Designing a minibinder for Corchorus LEA-14

The target is the late embryogenesis abundant protein LEA-14 from Corchorus.

Target sequence: MENGSVQNFNLTNNHLNATFDFVLKAENPNRRISVYYDYIESTLMYEDQTIAFNTIDPFYQPRRNVTRVESKLVAQNLSLSPATFKDMRIEKTSGEIEVDVHFKARIRFKNMNQTIPSQ

Starting binder sequence: MEKEFKVRYTFKLDDYDPNNPEHRLLRILARTMARLRRARKKARKENKGDGSYSEADKELIELIKRRIKELAKKKGLPESFAKRLDKLEKLFSN

Predicted complex (target, then binder):
């Protein structure tokens, strides 16, 4: 997970507005195996509360390939408990916010070895 | 097949001067306060203890409050830093 940034971070009246961006780097160093990513679900959590969720579109990753996929997660007028809101305000004052990002992916492998028919 | 994994990640919300020891100290104090509050919330949810801070945590909170007041007395602070410090002090007072 690379290049994380936050846009429009706002805490008002126990509500959060923010856009979180990051890049996933998927590496497949295999010489013979390719990878299908049927989906990657990204969930942003703060103090056990989900604050944003996104699903990355399916993609295919060839052998010996590095793929970078952008993900944008939006918290839009998200209601927070007063305690969570206060904790988030304290972290905002420090200039950083620490979150947990949960990924759930379905992958399938394909062997790229081929038998050449005798012709 | 399904795979799951979790990553703890820190997003930068604003500019901060890493060469300014007072900015670094403010970040440490704010993060420590957030961790203490989260630990207290978890202990209450798990019904562990009487819902108050332990004596060790109370001592740490008082140290944090003292360091914040010391930082607030310093002259020459940038206006943005002074605003952050004032906000943090008020949050401890509530």
């Amino acid at each position: 997970m690379e290049n994380g940034s936050v846009q429009n971070f706002n805490l008002t009246n126990n509500h959060l507005n923010a856009t979180f961006d990051f890049v996933l780097k998927a590496e497949n160093p295999n010489r013979r195996i390719s990878v299908y990513y049927d989906y990657i679900e990204s969930t942003l959590m703060y103090e056990d509360q989900t604050i944003a969720f996104n699903t990355i579109d399916p993609f295919y990753q060839p052998r010996r390939n590095v793929t970078r996929v952008e993900s944008k997660l939006v918290a839009q007028n998200l209601s927070l408990s007063p305690a969570t809101f206060k904790d988030m305000r304290i972290e905002k004052t420090s200039g950083e916010i620490e979150v947990d990002v949960h990924f759930k992916a379905r992958i399938r492998f394909k062997n790229m070895n081929q038998t050449i028919p005798s012709q | 097949m399904e795979k799951e994994f979790k990553v703890r990640y820190t997003f930068k919300l604003d500019d901060y001067d890493p060469n300014n020891p007072e900015h670094r100290l403010l970040r440490i104090l704010a993060r420590t306060m957030a961790r203490l509050r989260r630990a207290r919330k978890k202990a209450r949810k798990e019904n562990k203890g009487d819902g108050s801070y332990s004596e060790a945590d109370k001592e740490l909170i008082e140290l944090i409050k003292r360091r914040i007041k010391e930082l607030a007395k310093k002259k020459g602070l940038p206006e943005s830093f002074a605003k952050r410090l004032d906000k943090l002090e008020k949050l401890f007072s509530n």

All structures and changes in binding described here are computed predictions, not measurements.

1. R37F is predicted to be neutral. In the binder's first helix, R37 forms a salt bridge with target D87 but also lies near the like charge of target K86. Phenylalanine gives up both the attraction and the repulsion while still touching K86, so the effects may cancel. The starting design remains the current lead.

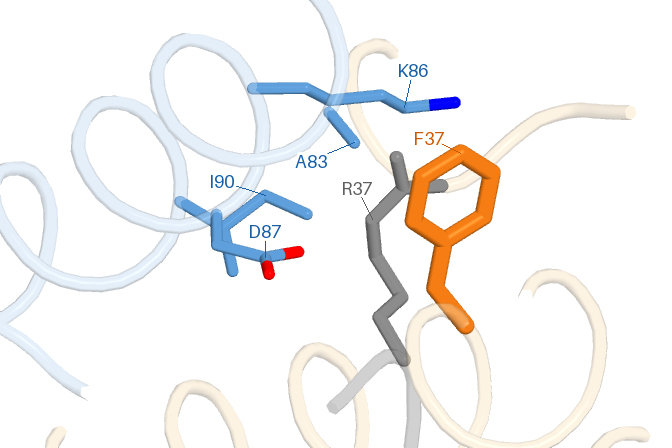
R37F beside target A83, K86, D87 and I90, with the old side chain gray, the new one orange and target residues blue, as in all close-ups. Only one of the repeated predictions is pictured each time, with dashes for its possible hydrogen bonds; the text counts only contacts that most of the models share.

2. F5E is favored by the calculation. This position on the binder's strand makes a backbone hydrogen bond with target F103. Glutamate keeps that bond but loses the ring's packing against F103, and binder D14 gains a backbone hydrogen bond to target G95. The aromatic contact appears dispensable, though the local changes do not explain the gain. This mutant becomes the current lead.

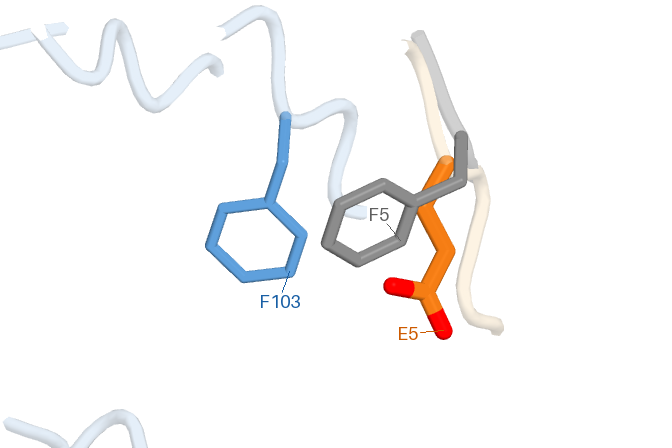
F5E with target F103.

3. E4D leaves predicted affinity about the same. On the binder's strand, E4 rests against target K104, whereas the shorter aspartate only grazes target H102, F103 and K104. That side-chain contact seems to contribute little, and E4 stays.

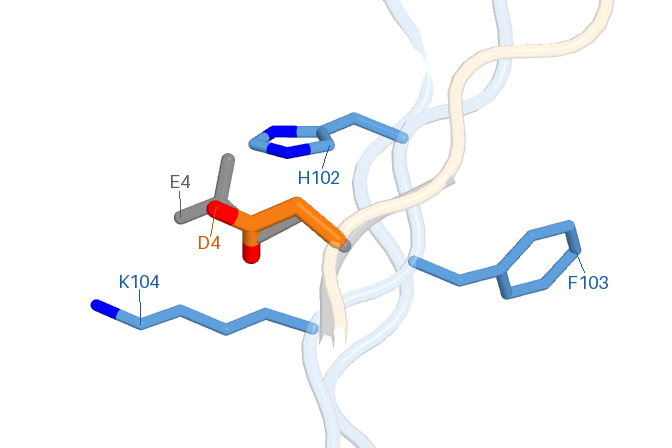
E4D with target H102, F103 and K104.

4. Y16A ranks level with the current lead. Neither residue at this binder loop position makes a lasting contact with the target. Binder D14 loses its hold on target G95 at no evident cost. The substitution is not kept.

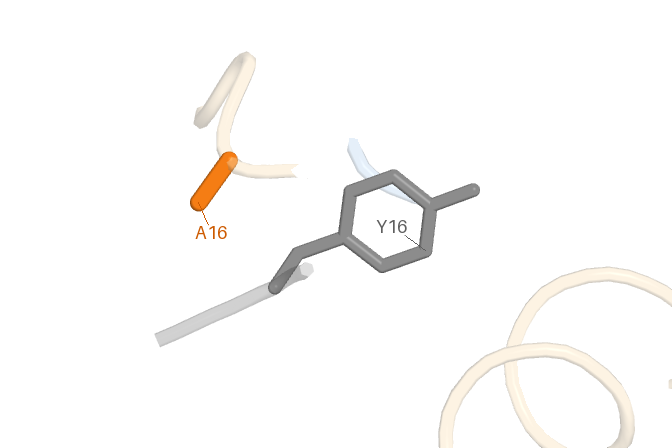
Y16A, with the old binder laid onto the new pose and no target residue near enough to draw.

5. E5F/R84K is predicted to be neutral. Restoring phenylalanine to the binder's strand recovers packing with target F103, while lysine in the third helix loses the arginine's contact with target T93. Reversing F5E might have been expected to cost something, but the pair does not reveal the separate effects. Neither substitution is carried forward.

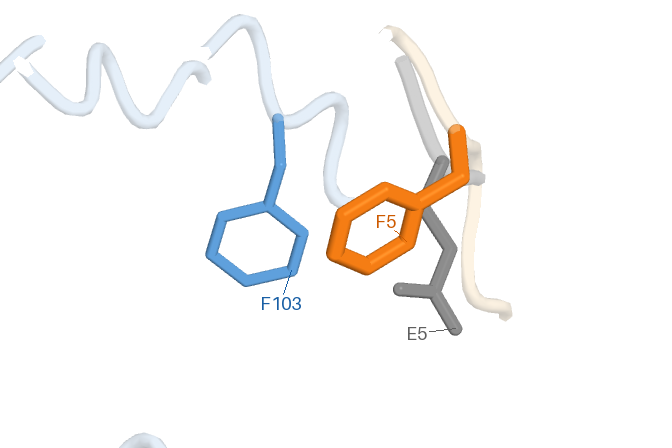
E5F with target F103.

6. V7K/R37K ranks worse. In the current lead, binder V7 pairs through its backbone with target V101, and binder R37 forms a salt bridge with target D87. The mutant cannot be placed reliably on the target, so there are no new contacts to interpret and neither lysine can be singled out. The current lead stands.

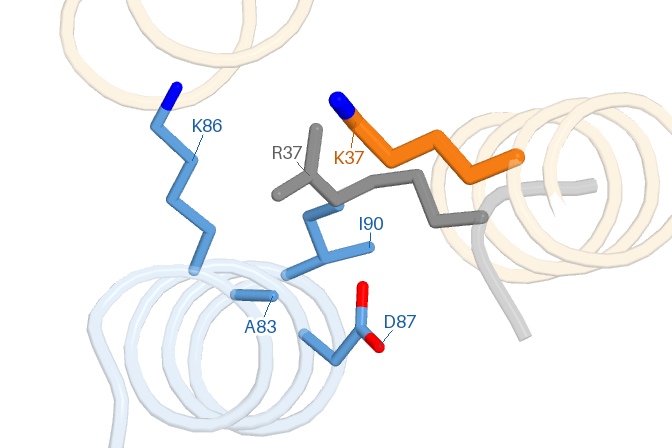
R37K with target A83, K86, D87 and I90.

7. R31K has little effect on predicted affinity. In the binder's first helix, R31 forms a salt bridge with target E96. Lysine keeps it, adds one to target E91 and touches target S94. Either cation seems to suit this acidic patch, and the added contacts bring no advantage. R31 is retained.

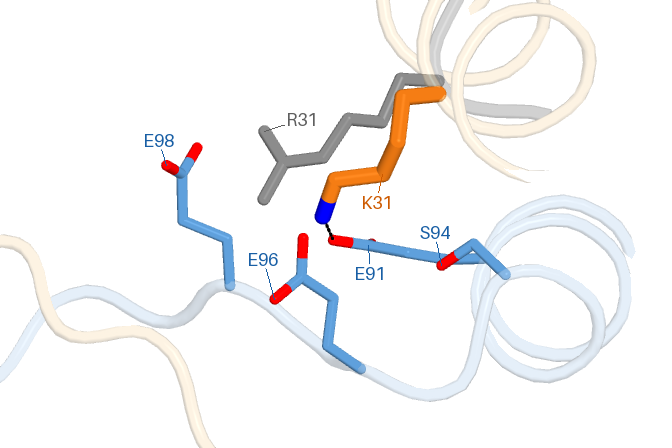
R31K with target E91, S94, E96 and E98.

8. M1E/R37E is disfavored by the calculation. Binder M1, at the start of the strand, lies against target I107 and F109, and binder R37 pairs with target D87. The mutant's placement is too uncertain to read contacts from. A carboxylate beside hydrophobic residues or facing D87 could be costly, but the two possibilities are not separated. Both substitutions are dropped.

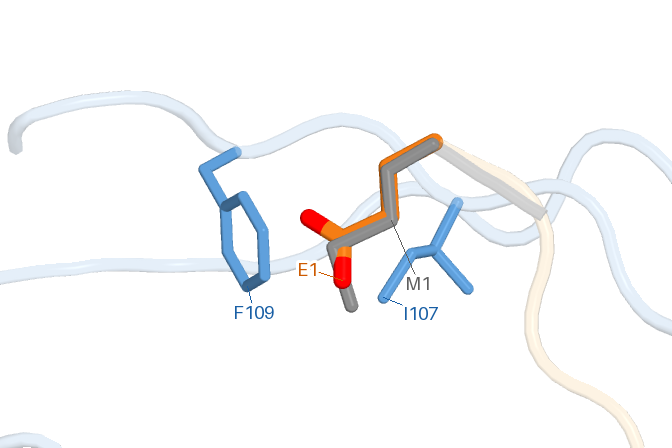
M1E with target I107 and F109.

9. R8K ranks about the same as the current lead. At this position on the binder's strand, lysine reproduces the arginine's contact with target E98 and its salt bridge with target D100. The shared positive charge probably accounts for the tolerance. R8 stays.

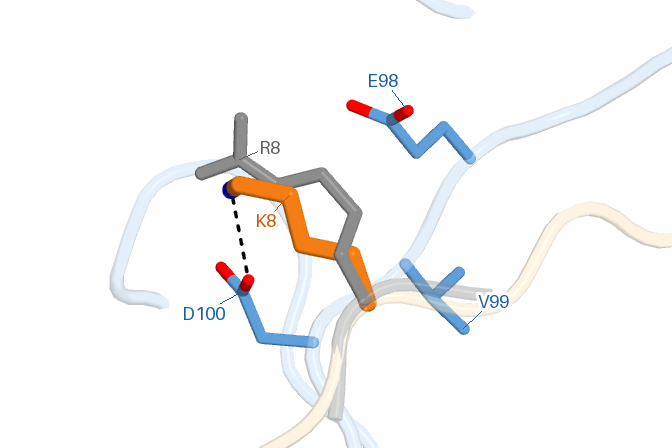
R8K with target E98, V99 and D100.

10. With R27E/K45E, predicted affinity falls sharply. Both positions lie in the binder's first helix, where R27 forms a salt bridge with target E96 and K45 with target D48. No dependable model of the mutant complex emerges. Each reversal would set an acid against an acid, so repulsion is a plausible cause, though its division between the sites is unknown. The current lead is unchanged.

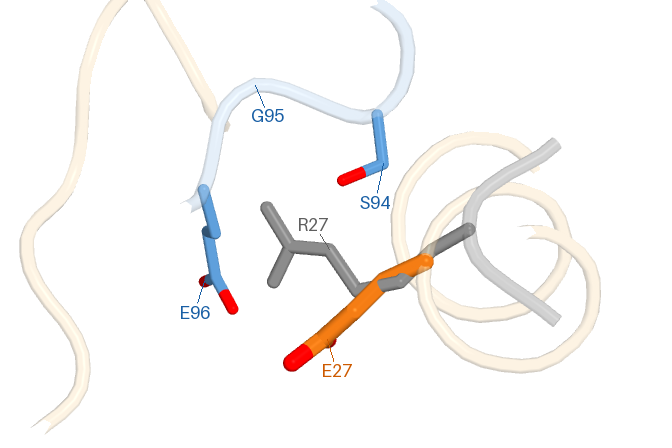
R27E with target S94, G95 and E96.

11. V7K/L91D is expected to enhance affinity greatly. On the binder's strand, K7 preserves the backbone bond to target V101. In the third helix, L91 touched target R89 and I90 and made a backbone hydrogen bond to target K86. D91 loses that bond but lies against K86 and I90 and forms a salt bridge with R89. An acid plausibly suits this basic patch, but neither substitution is tested alone. V7K also appeared in mutant 6, so its presence does not decide the outcome. The pair enters the current lead.

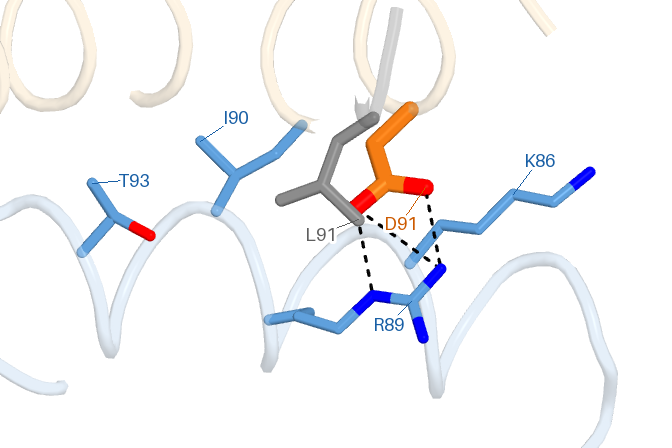
L91D with target K86, R89, I90 and T93.

12. R37K alone is predicted to be neutral. Like arginine, lysine reaches from the binder's first helix to form a salt bridge with target D87 and touch target I90. The matching contacts fit the unchanged ranking in this background, and R37 remains.

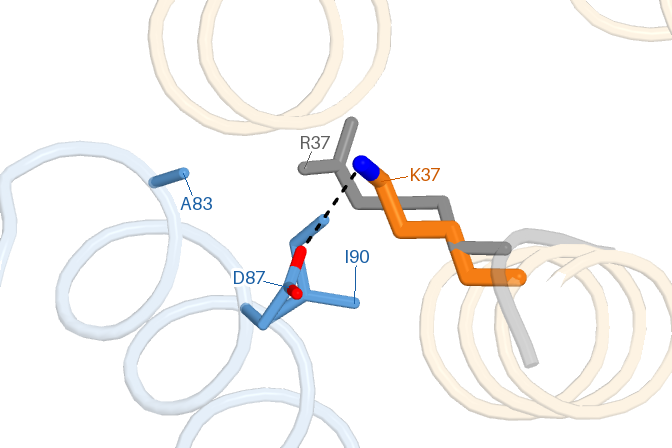
R37K with target A83, D87 and I90.

13. L13N/R27Q ranks better. At the end of the binder's strand, L13 nestles among target V6, F9, K92, G95, E96 and I97. Asparagine retains contact with V6 and F9, along with the backbone bond to G95. In the first helix, Q27 still touches target S94 but lacks the arginine's hydrogen bond to its backbone. Meanwhile, binder R8 gains a backbone hydrogen bond with target E2. Better pairing with the target's N-terminus may outweigh the lost packing, although the gain cannot be assigned to either substitution. Both are carried forward.

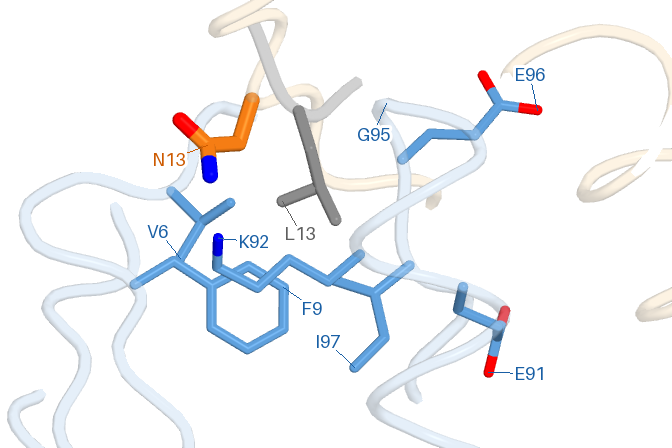
L13N with target V6, F9, E91, K92, G95, E96 and I97.

14. Predicted affinity rises with M1N. The binder's first residue keeps its backbone bond to target I107 but gives up side-chain packing with I107 and F109. At the strand's other end, binder K12 gains a salt bridge with target E96, and binder D14 a backbone bond with target V6. These distant changes may contribute, but the contacts do not show how asparagine brings them about. This mutant becomes the current lead.

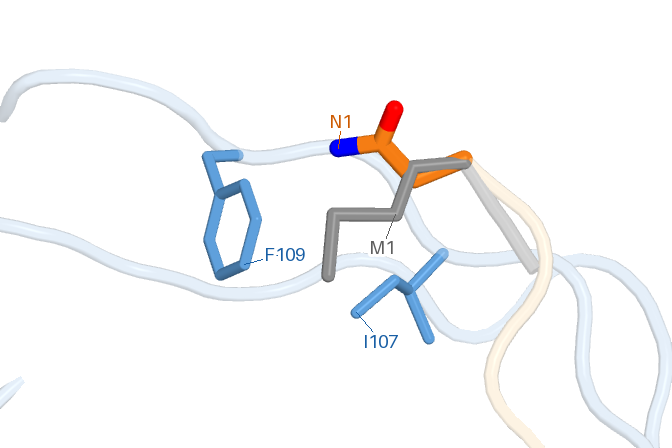
M1N with target I107 and F109.

15. R37K in this new background is predicted to be deleterious. Lysine again preserves the salt bridge with target D87 and the contact with target I90, so the local contacts offer no explanation. Elsewhere, binder D14 loses its backbone bond to target V6 and binder L88 loses contact with target T93, while binder R31 gains a salt bridge with target E96. Comparison with mutant 12 suggests that even a conservative substitution depends on context. R37 is kept.

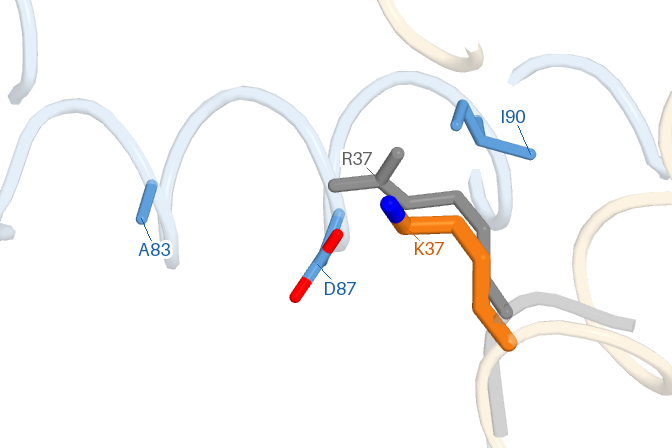
R37K with target A83, D87 and I90.

16. Y9F/Y16F is expected to reduce affinity. On the binder's strand, F9 keeps the tyrosine's contacts with target E2, N3, F22, V101 and F103, and its backbone bond to V99. In the loop, F16 settles against target G95, which Y16 only brushed. Binder K12 loses its salt bridge with target E96, although binder R31 gains one. The contacts do not clearly explain why removing the hydroxyls is unfavorable, or which matters. Both tyrosines stay.

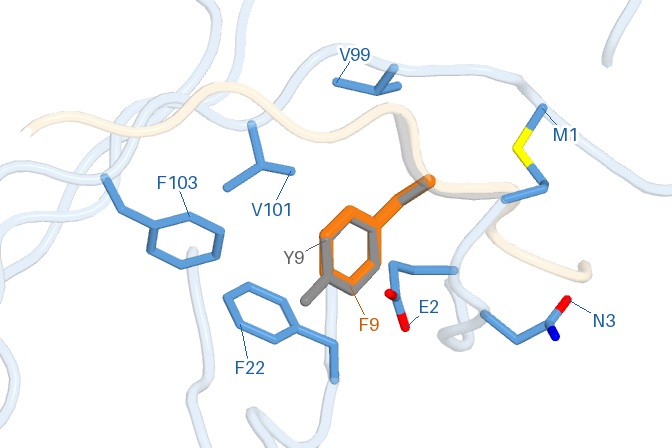
Y9F with target M1, E2, N3, F22, V99, V101 and F103.

The best design is mutant 14, which carries M1N/F5E/V7K/L13N/R27Q/L91D and ranks far better than the start, with a confidently modelled interface.

Final binder sequence: NEKEEKKRYTFKNDDYDPNNPEHRLLQILARTMARLRRARKKARKENKGDGSYSEADKELIELIKRRIKELAKKKGLPESFAKRLDKLEKDFSN

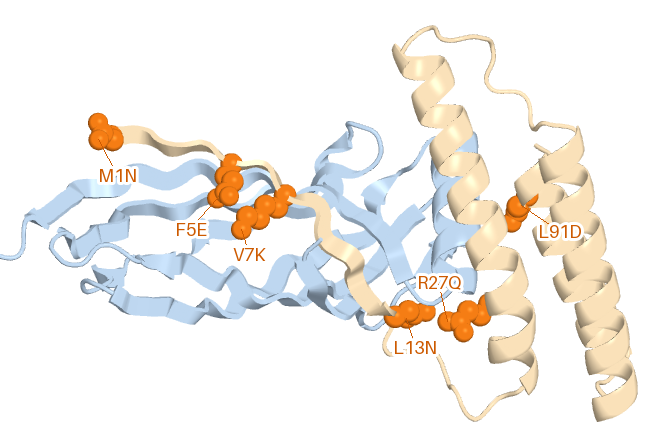
The final complex, with the target pale blue, the binder pale orange and side chains that differ from the start shown as orange spheres.

The predictions favor a binder strand that pairs through its backbone with target G95 to I107 on one side and target E2 to V6 on the other. Aromatic binder residues Y9 and F11 cover the hydrophobic surface around target F20, F22, V101 and F103, although F11 is never varied. Binder positions 1, 5, 7 and 13 need not be hydrophobic: the best design has polar or charged residues at all of them, with backbone pairing intact.

Around this strand, the models favor complementary charges. Binder position 8 accepts arginine or lysine opposite target E98 and D100. The first helix presents R37, R38, K41 and K45 to target E47, D48, D87, E91 and E98, with arginine the safer choice at 37. In the third helix, binder D91 meets target K86 and R89, and belongs to the pair giving the largest predicted gain.

The calculations argue against the tested pairs that put glutamate at binder position 27, 37 or 45, facing target acids, and against removing the hydroxyls of binder Y9 and Y16 together. Extra hydrophobic contact is not in itself a predicted benefit on this target.